A helical surface that mixes acidic and basic side chains with exposed nonpolar ones poses an awkward chemical problem: a binder has to cover the greasy parts without stranding charges that water would otherwise solvate. The target here, a plasmid stabilization system protein from Planctomycetota, offers such a surface, and the binder is an antibody Fv. All structures and binding outcomes below come from a model, and none has been measured.

Target sequence: MLQPIFTGPARRDLGAIWKHIAADSAEAADRFVDEVDRRIHLLCAQPTQGERDHRVGGCRRVLIGRYLLFYEQAGRELRILRLYHSARRIEKMRLRPDDSP

Starting Fv: VH: QVQLVQSGAEVVKPGASVKVSCKASGYTTFNVYMHWVRQAPGQGLEWIGSIDAFNGETNYAQKFQGRATLTVDTSISTAYMELSRLRSDDTAVYYCTRNRNGFHYGLYVWGKGTTVTVSS VL: DIVMTQTPLSLSVTPGQPASISCKSSQSLLNDTGMDALSWYLQKPGQSPQSLIYKGSYRYSGVPDRFSGSGSGTDFTLKISRVEAEDVGVYYCGQSIRNLTTFGSGTKVEIK

Predicted structure:
């Protein structure tokens, strides 16, 4: 079992998504975060489930509701990189912090 | 739905230790912290510490540093709180409680409590 | 440590009348996700605490809408618009910044 690590940007993404959904329903926002957490648990057991993202070697993505969760395996860690709305243009996304390898 | 099931009441003598268990039903998610909170008779809630339910990383309130030990056994989804060198003023109900998920750190699910009585 | 100052220590309320409880923290409770790490709990007589409000102002599912939380940063308020008999008990605010928790001293709410 890999250990999940949220990057700073991923935590901020999730916070913004929570606020967006909670504008209509805090309960729905919490259910979405519960689903994100559930899916990350599955990825920690089977990290190759996600579709490969050709822009960064080792980076993968999964669809969760209307959002793509981007992640990578780094040793014993599953690093959650970003969460972006699935309609957002992928080629303009920043998947890693500017100061990350 | 997650439920927290605590071990039964304990009567112990001053100077001894007590170990209370808290078993989570349901799956354990990452960035979930098991917290321990006590309440002496007629008193308010007092936080003892927290432990990461997956990697065992701990935080303790200053008052309990060196006396409280929090552990987890992930194979049976069980957290433990051990309190040593007990005094009569450690008589309290001890609750386990946890946050909802990796984004929600407020205390969400509460155990029913374990009464620990310290008497000579 | 973050100190939580809760006032008043007790309230005696005529049924159907409003109640208001203040909670002040020694430090800002705005966390790294831009949300206040402040919750409100109710402990009814003989029961475990139950969670009412999280992130400063959001009700848990099943909590009546007569309960509302407000405030941000260091100053927070819990209001009960019309107190009912089932609302009696001790109310606590609690902070959860950086995975640490500190409670207020509690406010006992009684019906007179």
């Amino acid at each position: 079992m890999l250990q999940p690590i949220f990057t700073g940007p991923a935590r901020r993404d999730l916070g913004a998504i929570w606020k967006h959904i909670a504008a209509d329903s805090a309960e729905a926002a919490d259910r979405f975060v519960d689903e994100v957490d559930r899916r990350i648990h599955l990825l920690c057991a089977q990290p190759t489930q996600g579709e490969r993202d050709h822009r960064v070697g080792g980076c993968r993505r999964v669809l969760i509701g209307r959002y793509l969760l981007f992640y990578e395996q780094a040793g014993r860690e599953l690093r959650i990189l970003r969460l972006y709305h699935s309609a957002r243009r992928i080629e303009k996304m920043r998947l890693r912090p500017d100061d990350s390898p | 739905q997650v439920q927290l099931v605590q071990s039964g009441a304990e009567v112990v003598k001053p100077g001894a230790s007590v170990k209370v268990s808290c078993k989570a039903s349901g799956y354990t998610t990452f960035n979930v912290y098991m917290h321990w909170v006590r309440q002496a008779p007629g008193q308010g809630l007092e936080w003892i510490g927290s432990i990461d339910a997956f990697n065992g990383e701990t935080n303790y309130a200053q008052k309990f540093q060196g006396r409280a030990t929090l552990t987890v056994d992930t194979s049976i989804s069980t957290a433990y709180m051990e309190l040593s060198r007990l005094r009569s003023d450690d008589t309290a109900v001890y609750y386990c409680t946890r946050n909802r998920n990796g984004f929600h750190y407020g205390l969400y699910v509460w155990g029913k409590g374990t009464t620990v009585t310290v008497s000579s | 440590d973050i100190v939580m100052t809760q006032t008043p220590l007790s309230l005696s309320v005529t049924p159907g009348q409003p109640a208001s409880i203040s909670c002040k923290s020694s430090q800002s409770l705005l966390n790294d996700t831009g949300m206040d790490a402040l919750s409100w709990y109710l402990q009814k007589p003989g029961q475990s605490p139950q969670s009412l409000i999280y992130k400063g102002s959001y009700r848990y599912s099943g909590v009546p809408d007569r309960f509302s939380g407000s405030g941000s940063g260091t100053d927070f308020t819990l209001k009960i618009s019309r107190v009912e008999a089932e609302d009696v008990g001790v109310y606590y605010c609690g902070q959860s910044i950086r995975n640490l928790t500190t409670f207020g001293s509690g406010t006992k709410v009684e019906i007179k």

Numbering runs sequentially along each chain and follows no antibody scheme. Binder residues are marked VH or VL. Each candidate is made from, and compared with, the parent, meaning the best design up to that point.

The first candidate, VH N101E with VL D32I, is predicted to be very harmful. In the parent, VH N101 in CDR-H3 touches target V33 and hydrogen-bonds to target D34, while VL D32 in CDR-L1 forms a salt bridge with target R11. The candidate cannot be placed reliably on the target. Glutamate beside D34 may be repelled, and isoleucine cannot form a salt bridge, but the two effects are not separated here.

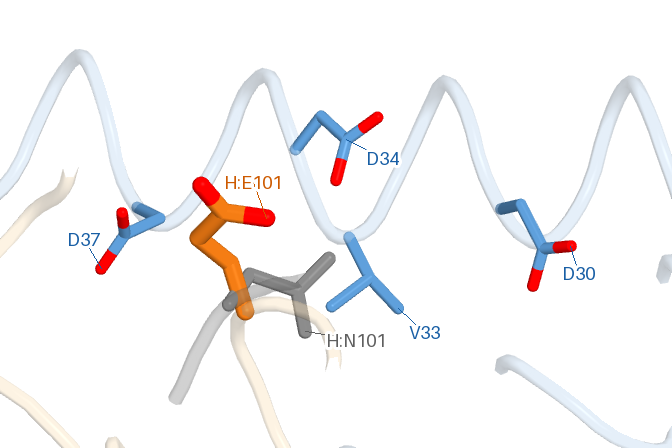
VH N101E beside target D30, V33, D34 and D37, with the old side chain in gray, the new one in orange and target residues in blue. Here and below, any dashes link polar atoms that lie close in one sampled model; the text follows the consensus of the predictions, so the two can differ.

VH N101E/F103Q gives a large predicted loss, again without a trustworthy binding position. The parent's VH F103 lies against target L14, G15, W18 and V33, a nonpolar patch that a glutamine amide would probably cover poorly. The edit shared with the previous candidate, VH N101E, comes under suspicion, although either change could be responsible.

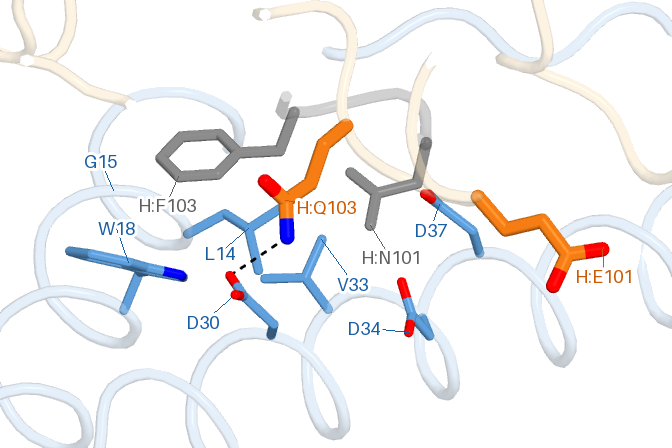
VH F103Q and N101E with target L14, W18, D30, V33 and D34.

With VL Y54W, the Fv is far less likely to bind, by the model. VL Y54 is a framework residue that rests against target W18 and D30 and hydrogen-bonds to the latter. With tryptophan, no dependable complex emerges. The bulkier ring presumably fits badly and cannot offer a donor where the tyrosine hydroxyl sits.

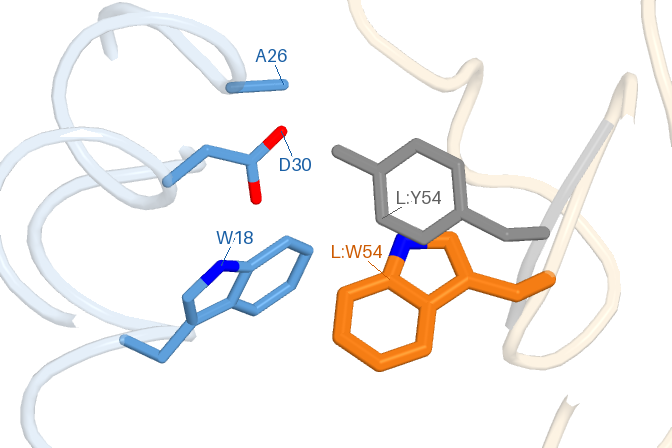
VL Y54W near target W18, A26 and D30.

VH F30Y with VL T33Y is expected to be a stronger binder and becomes the parent. In CDR-H1, VH F30 meets target P4, I40, H41 and C44. Tyrosine keeps P4, I40 and H41, trades C44 for D37, and bonds to H41 through its own backbone. In CDR-L1, VL T33 only grazes target R11 and G15, whereas tyrosine lies against R11, a pairing that generally suits an aromatic ring. Nearby, VH N31 gains a hydrogen bond to target D37, and VH R100 swaps its salt bridge with target D30 for one with E27. The credit belongs to the two edits jointly.

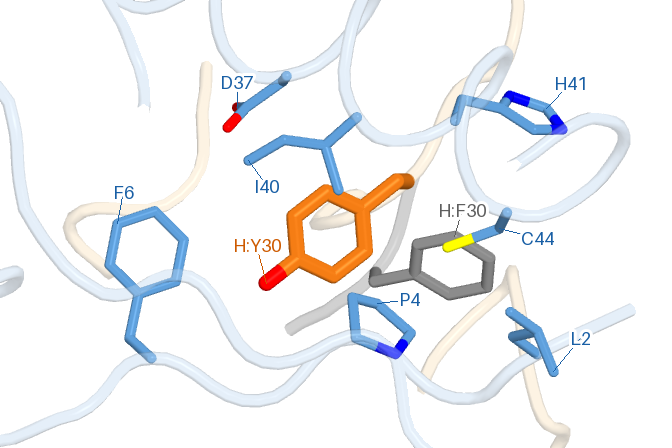
VH F30Y among target P4, D37, I40, H41 and C44.

VH N99S is predicted to be harmless but no improvement, and the parent stays. Neither side chain at this CDR-H3 position makes lasting contact with the target, which may explain the indifference. VH Y30 loses contact with target P4, D37 and I40, yet the outcome does not reflect it.

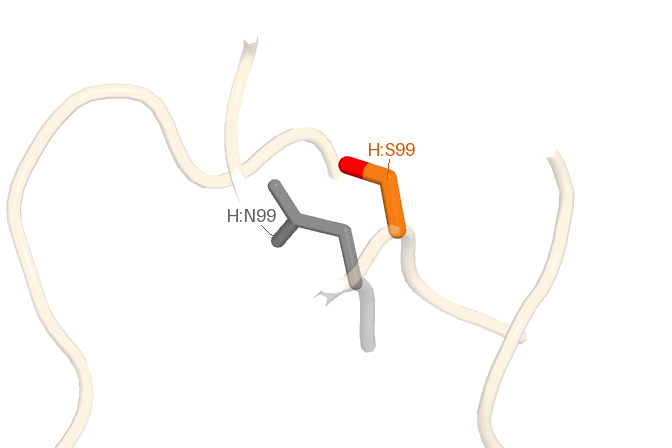
VH N99S, with no target residue close enough to be drawn.

VL D32I, now on its own, brings a predicted gain and is carried forward. In this parent the aspartate no longer bridges to target R11 and merely brushes target R12. Isoleucine makes no persistent contact either, so the contacts do not explain the gain. The result does point further toward VH N101E as the trouble in the first candidate, although the parent has changed since then.

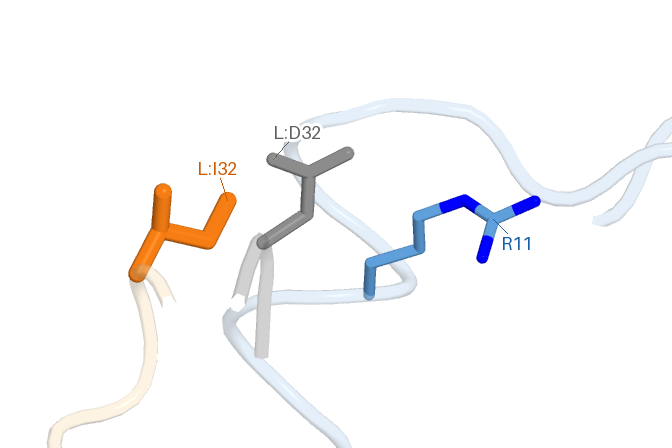
VL D32I next to target R11.

The candidate with VH N101S is expected to be a weaker binder. Asparagine touches target V33 and hydrogen-bonds to both D34 and the backbone of D30, while serine retains only the D34 bond. VH H104 picks up a bond to target D30, but CDR-H1 loses bonds to target H41 and D37. The position appears to want a neutral amide with enough reach to bridge neighboring turns of the helix, which would also fit the glutamate results.

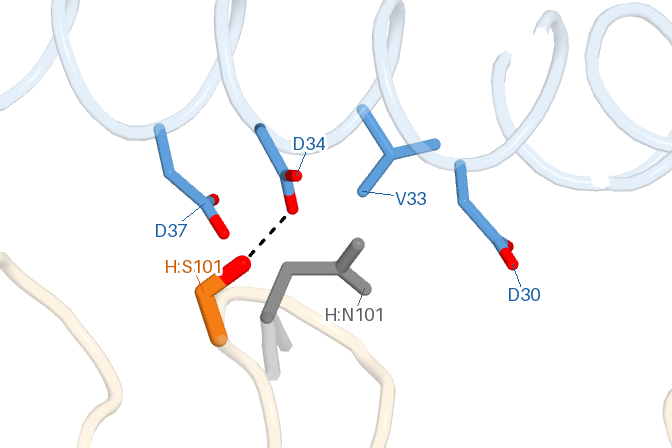
VH N101S facing target D30, V33, D34 and D37.

VH F54E is predicted to do considerable harm. The CDR-H2 phenylalanine covers target M1, P4, H41 and C44, where the N-terminal segment meets a helix. Glutamate just skims H41, and VH Y30 also loses its hold on target P4 and I40. A carboxylate is probably a poor cover for this mostly nonpolar corner, and the neighboring rings may depend on each other.

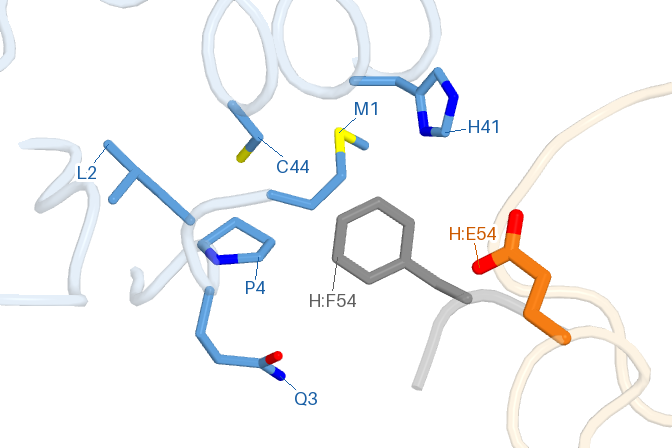
VH F54E with target M1, P4, H41 and C44.

Combining VH F103P and VL Y54T leaves the Fv much less likely to bind, by the model. Of the phenylalanine's contacts with target G15, W18 and V33, proline keeps only W18. Threonine gives up the tyrosine's contact and hydrogen bond with target D30, and the binder settles in a shifted position. Both edits shorten an interface side chain, and proline also restricts the loop backbone, so the blame cannot be divided.

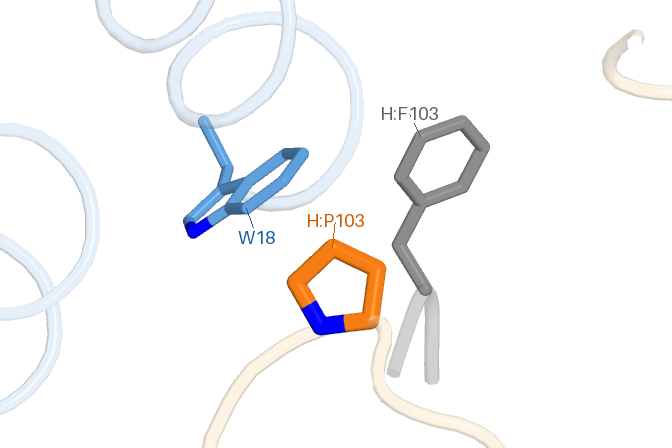
VH F103P near target W18, with the old binder overlaid on the new pose.

VH F103M is predicted to be helpful, and this candidate takes over as the parent. Methionine keeps target W18 and V33 and reaches L14 in place of G15. VH N101 adds a bond to the side chain of target D30, and VH T28 and T29 engage target H41. A flexible nonpolar chain may follow this patch better than a rigid ring, while offering the greasy reach that glutamine and proline lack.

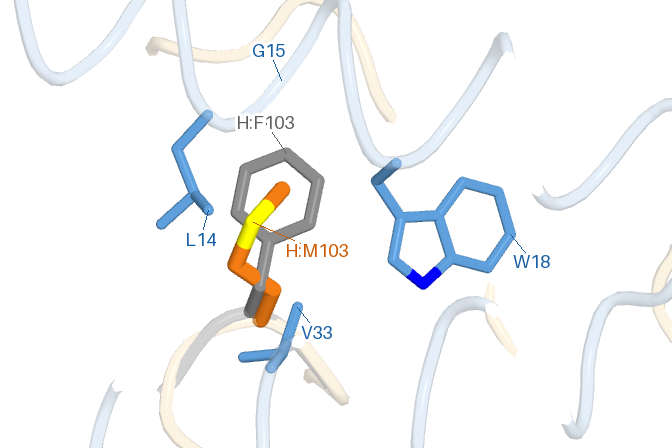
VH F103M against target L14, G15, W18 and V33.

A large predicted loss follows VH G102L. The glycine in CDR-H3 hydrogen-bonds through its backbone to target D37. Leucine touches target F6, V33 and D37, but that bond disappears, as do the VH T29 bond to target H41 and the VH Y30 contacts with target D37 and I40. Glycine probably allows a close approach or loop shape that a side chain disturbs.

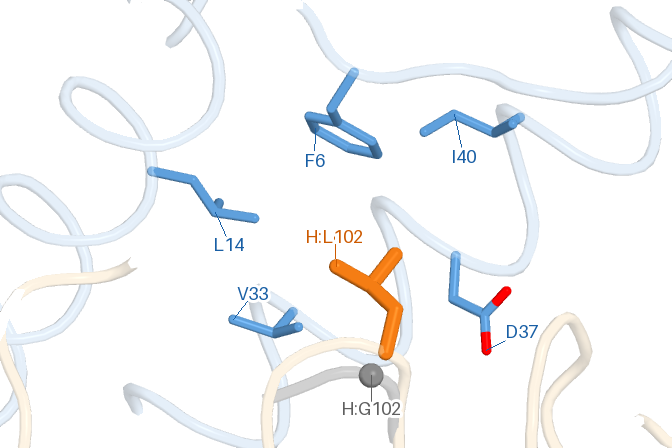
VH G102L among target F6, L14, V33, D37 and I40.

VH G102L paired with VL M35L is expected to bind more weakly than the parent. VH L102 again exchanges the backbone bond for contact with target F6, V33 and D37. In CDR-L1, VL L35 keeps the methionine's contacts with target W18 and K19 but drops G15. The loss is milder than with VH G102L alone, perhaps because of a new salt bridge from VL K55 to target D30 and a backbone bond from VL G34 to target K19. VL M35L is not tested with the glycine intact.

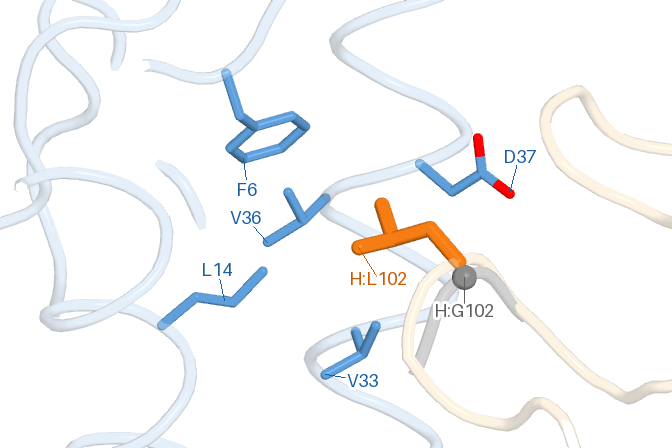
VH G102L with target F6, L14, V33, V36 and D37.

The model makes VH Y30G far less likely to bind. Tyrosine spans target P4, D37, I40 and H41, whereas glycine hardly reaches D37. The binder shifts, VH T28 and T29 let go of target H41, and VH F54 leaves target C44. The ring seems to seat this whole end of the interface.

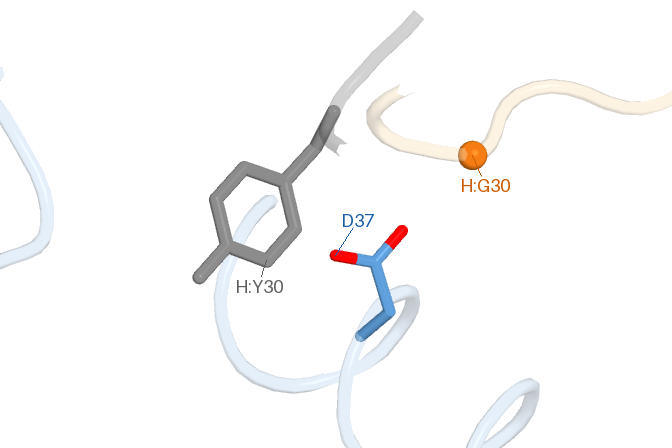
VH Y30G near target D37, with the old binder overlaid on the new pose.

VH V32A is predicted to be harmful. Neither valine nor alanine is in sustained contact with the target, but the contacts of VH T28 and T29 with target H41 vanish. Valine may support the shape of CDR-H1 from behind.

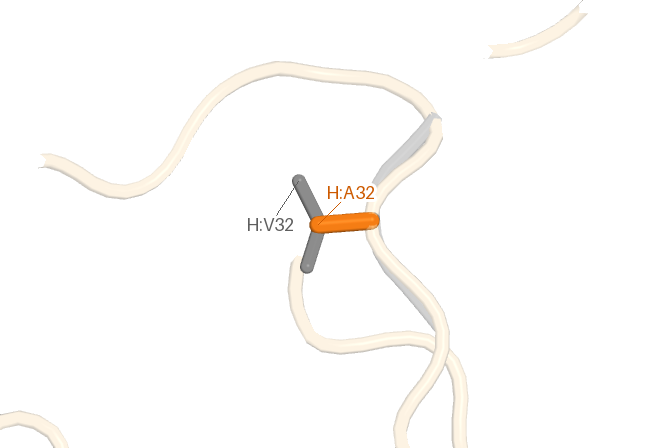
VH V32A, with no target residue near enough to appear.

With VH R100G, the candidate is expected to be a much weaker binder. The CDR-H3 arginine lies along target D30 and D34 and forms salt bridges with E27 and D34. Without it, the model finds no convincing placement. A long cationic side chain likely anchors the loop on this acidic stripe, and glycine may also leave the loop too flexible.

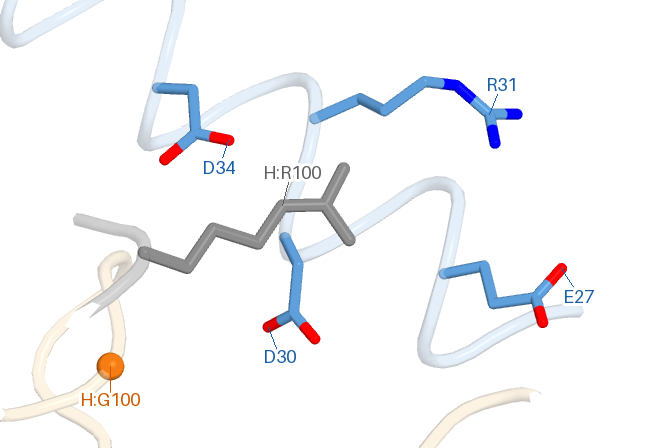
VH R100G opposite target E27, D30, R31 and D34.

VH G102L/Y108D amounts to a predicted loss. Leucine once more meets target F6, V33 and D37 at the cost of the glycine's backbone bond, and CDR-H1 loosens from target H41. VH position 108, at the end of CDR-H3, stays off the target with either residue. New bonds from VH Y105 to target W18 and D30 may explain why the loss is smaller than with VH G102L alone.

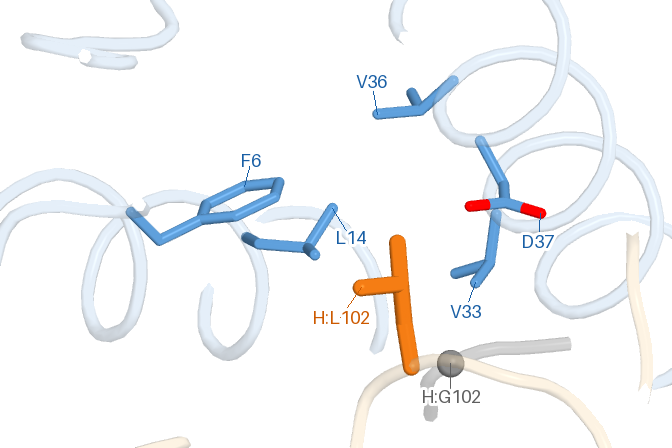
VH G102L beside target F6, L14, V33, V36 and D37.

VH Y30F with VL Y33M is predicted to be strongly harmful. Phenylalanine keeps target P4, I40 and H41 but loses the D37 contact and the backbone bond to H41, and VH T28 and T29 also come away from H41. VL M33 still touches target R11, as the tyrosine does. The visible damage centers on CDR-H1, but these positions again change together, so neither tyrosine's contribution is isolated.

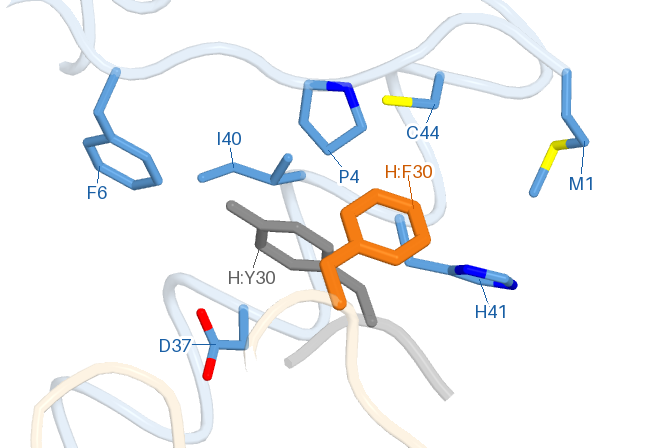
VH Y30F with target P4, D37, I40, H41 and C44.

The best design overall carries VH F30Y/F103M and VL D32I/T33Y. It is expected to be a much stronger binder than the starting Fv, and its interface is modelled with confidence.

Final Fv: VH: QVQLVQSGAEVVKPGASVKVSCKASGYTTYNVYMHWVRQAPGQGLEWIGSIDAFNGETNYAQKFQGRATLTVDTSISTAYMELSRLRSDDTAVYYCTRNRNGMHYGLYVWGKGTTVTVSS VL: DIVMTQTPLSLSVTPGQPASISCKSSQSLLNIYGMDALSWYLQKPGQSPQSLIYKGSYRYSGVPDRFSGSGSGTDFTLKISRVEAEDVGVYYCGQSIRNLTTFGSGTKVEIK

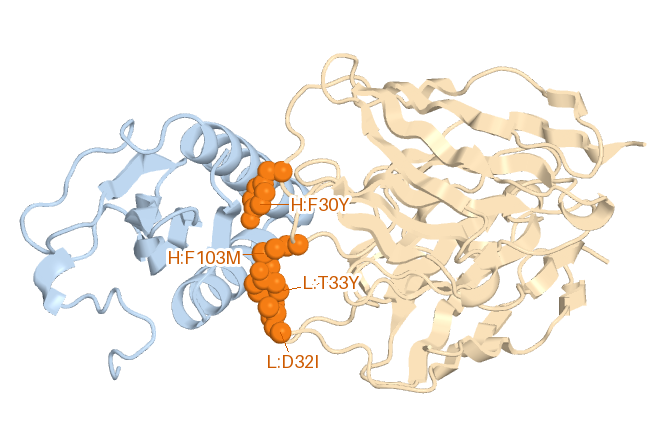
The whole final complex, with the target in pale blue, the binder in pale orange and side chains that differ from the start as orange spheres.

On this target, the predictions favor nonpolar cover on either side of a polar center. Aromatic rings at VH 30 and VH 54 cover the corner around target P4, I40, H41 and C44, and flexible methionine at VH 103 suits target L14, W18 and V33. Between them, the acidic stripe of target E27, D30, D34 and D37 is best met by arginine at VH 100, asparagine at VH 101, the bare backbone of glycine at VH 102 and tyrosine at VL 54. Near target R11, isoleucine is preferred to aspartate at VL 32, and tyrosine at VL 33 is supported only together with VH Y30.

The predictions argue against carboxylates facing the acidic stripe or the nonpolar corner, extra bulk at VH 102 or VL 54, and trimming the side chains at VH 30, 100 and 101. They also favor keeping VH V32, which appears to matter without touching the target.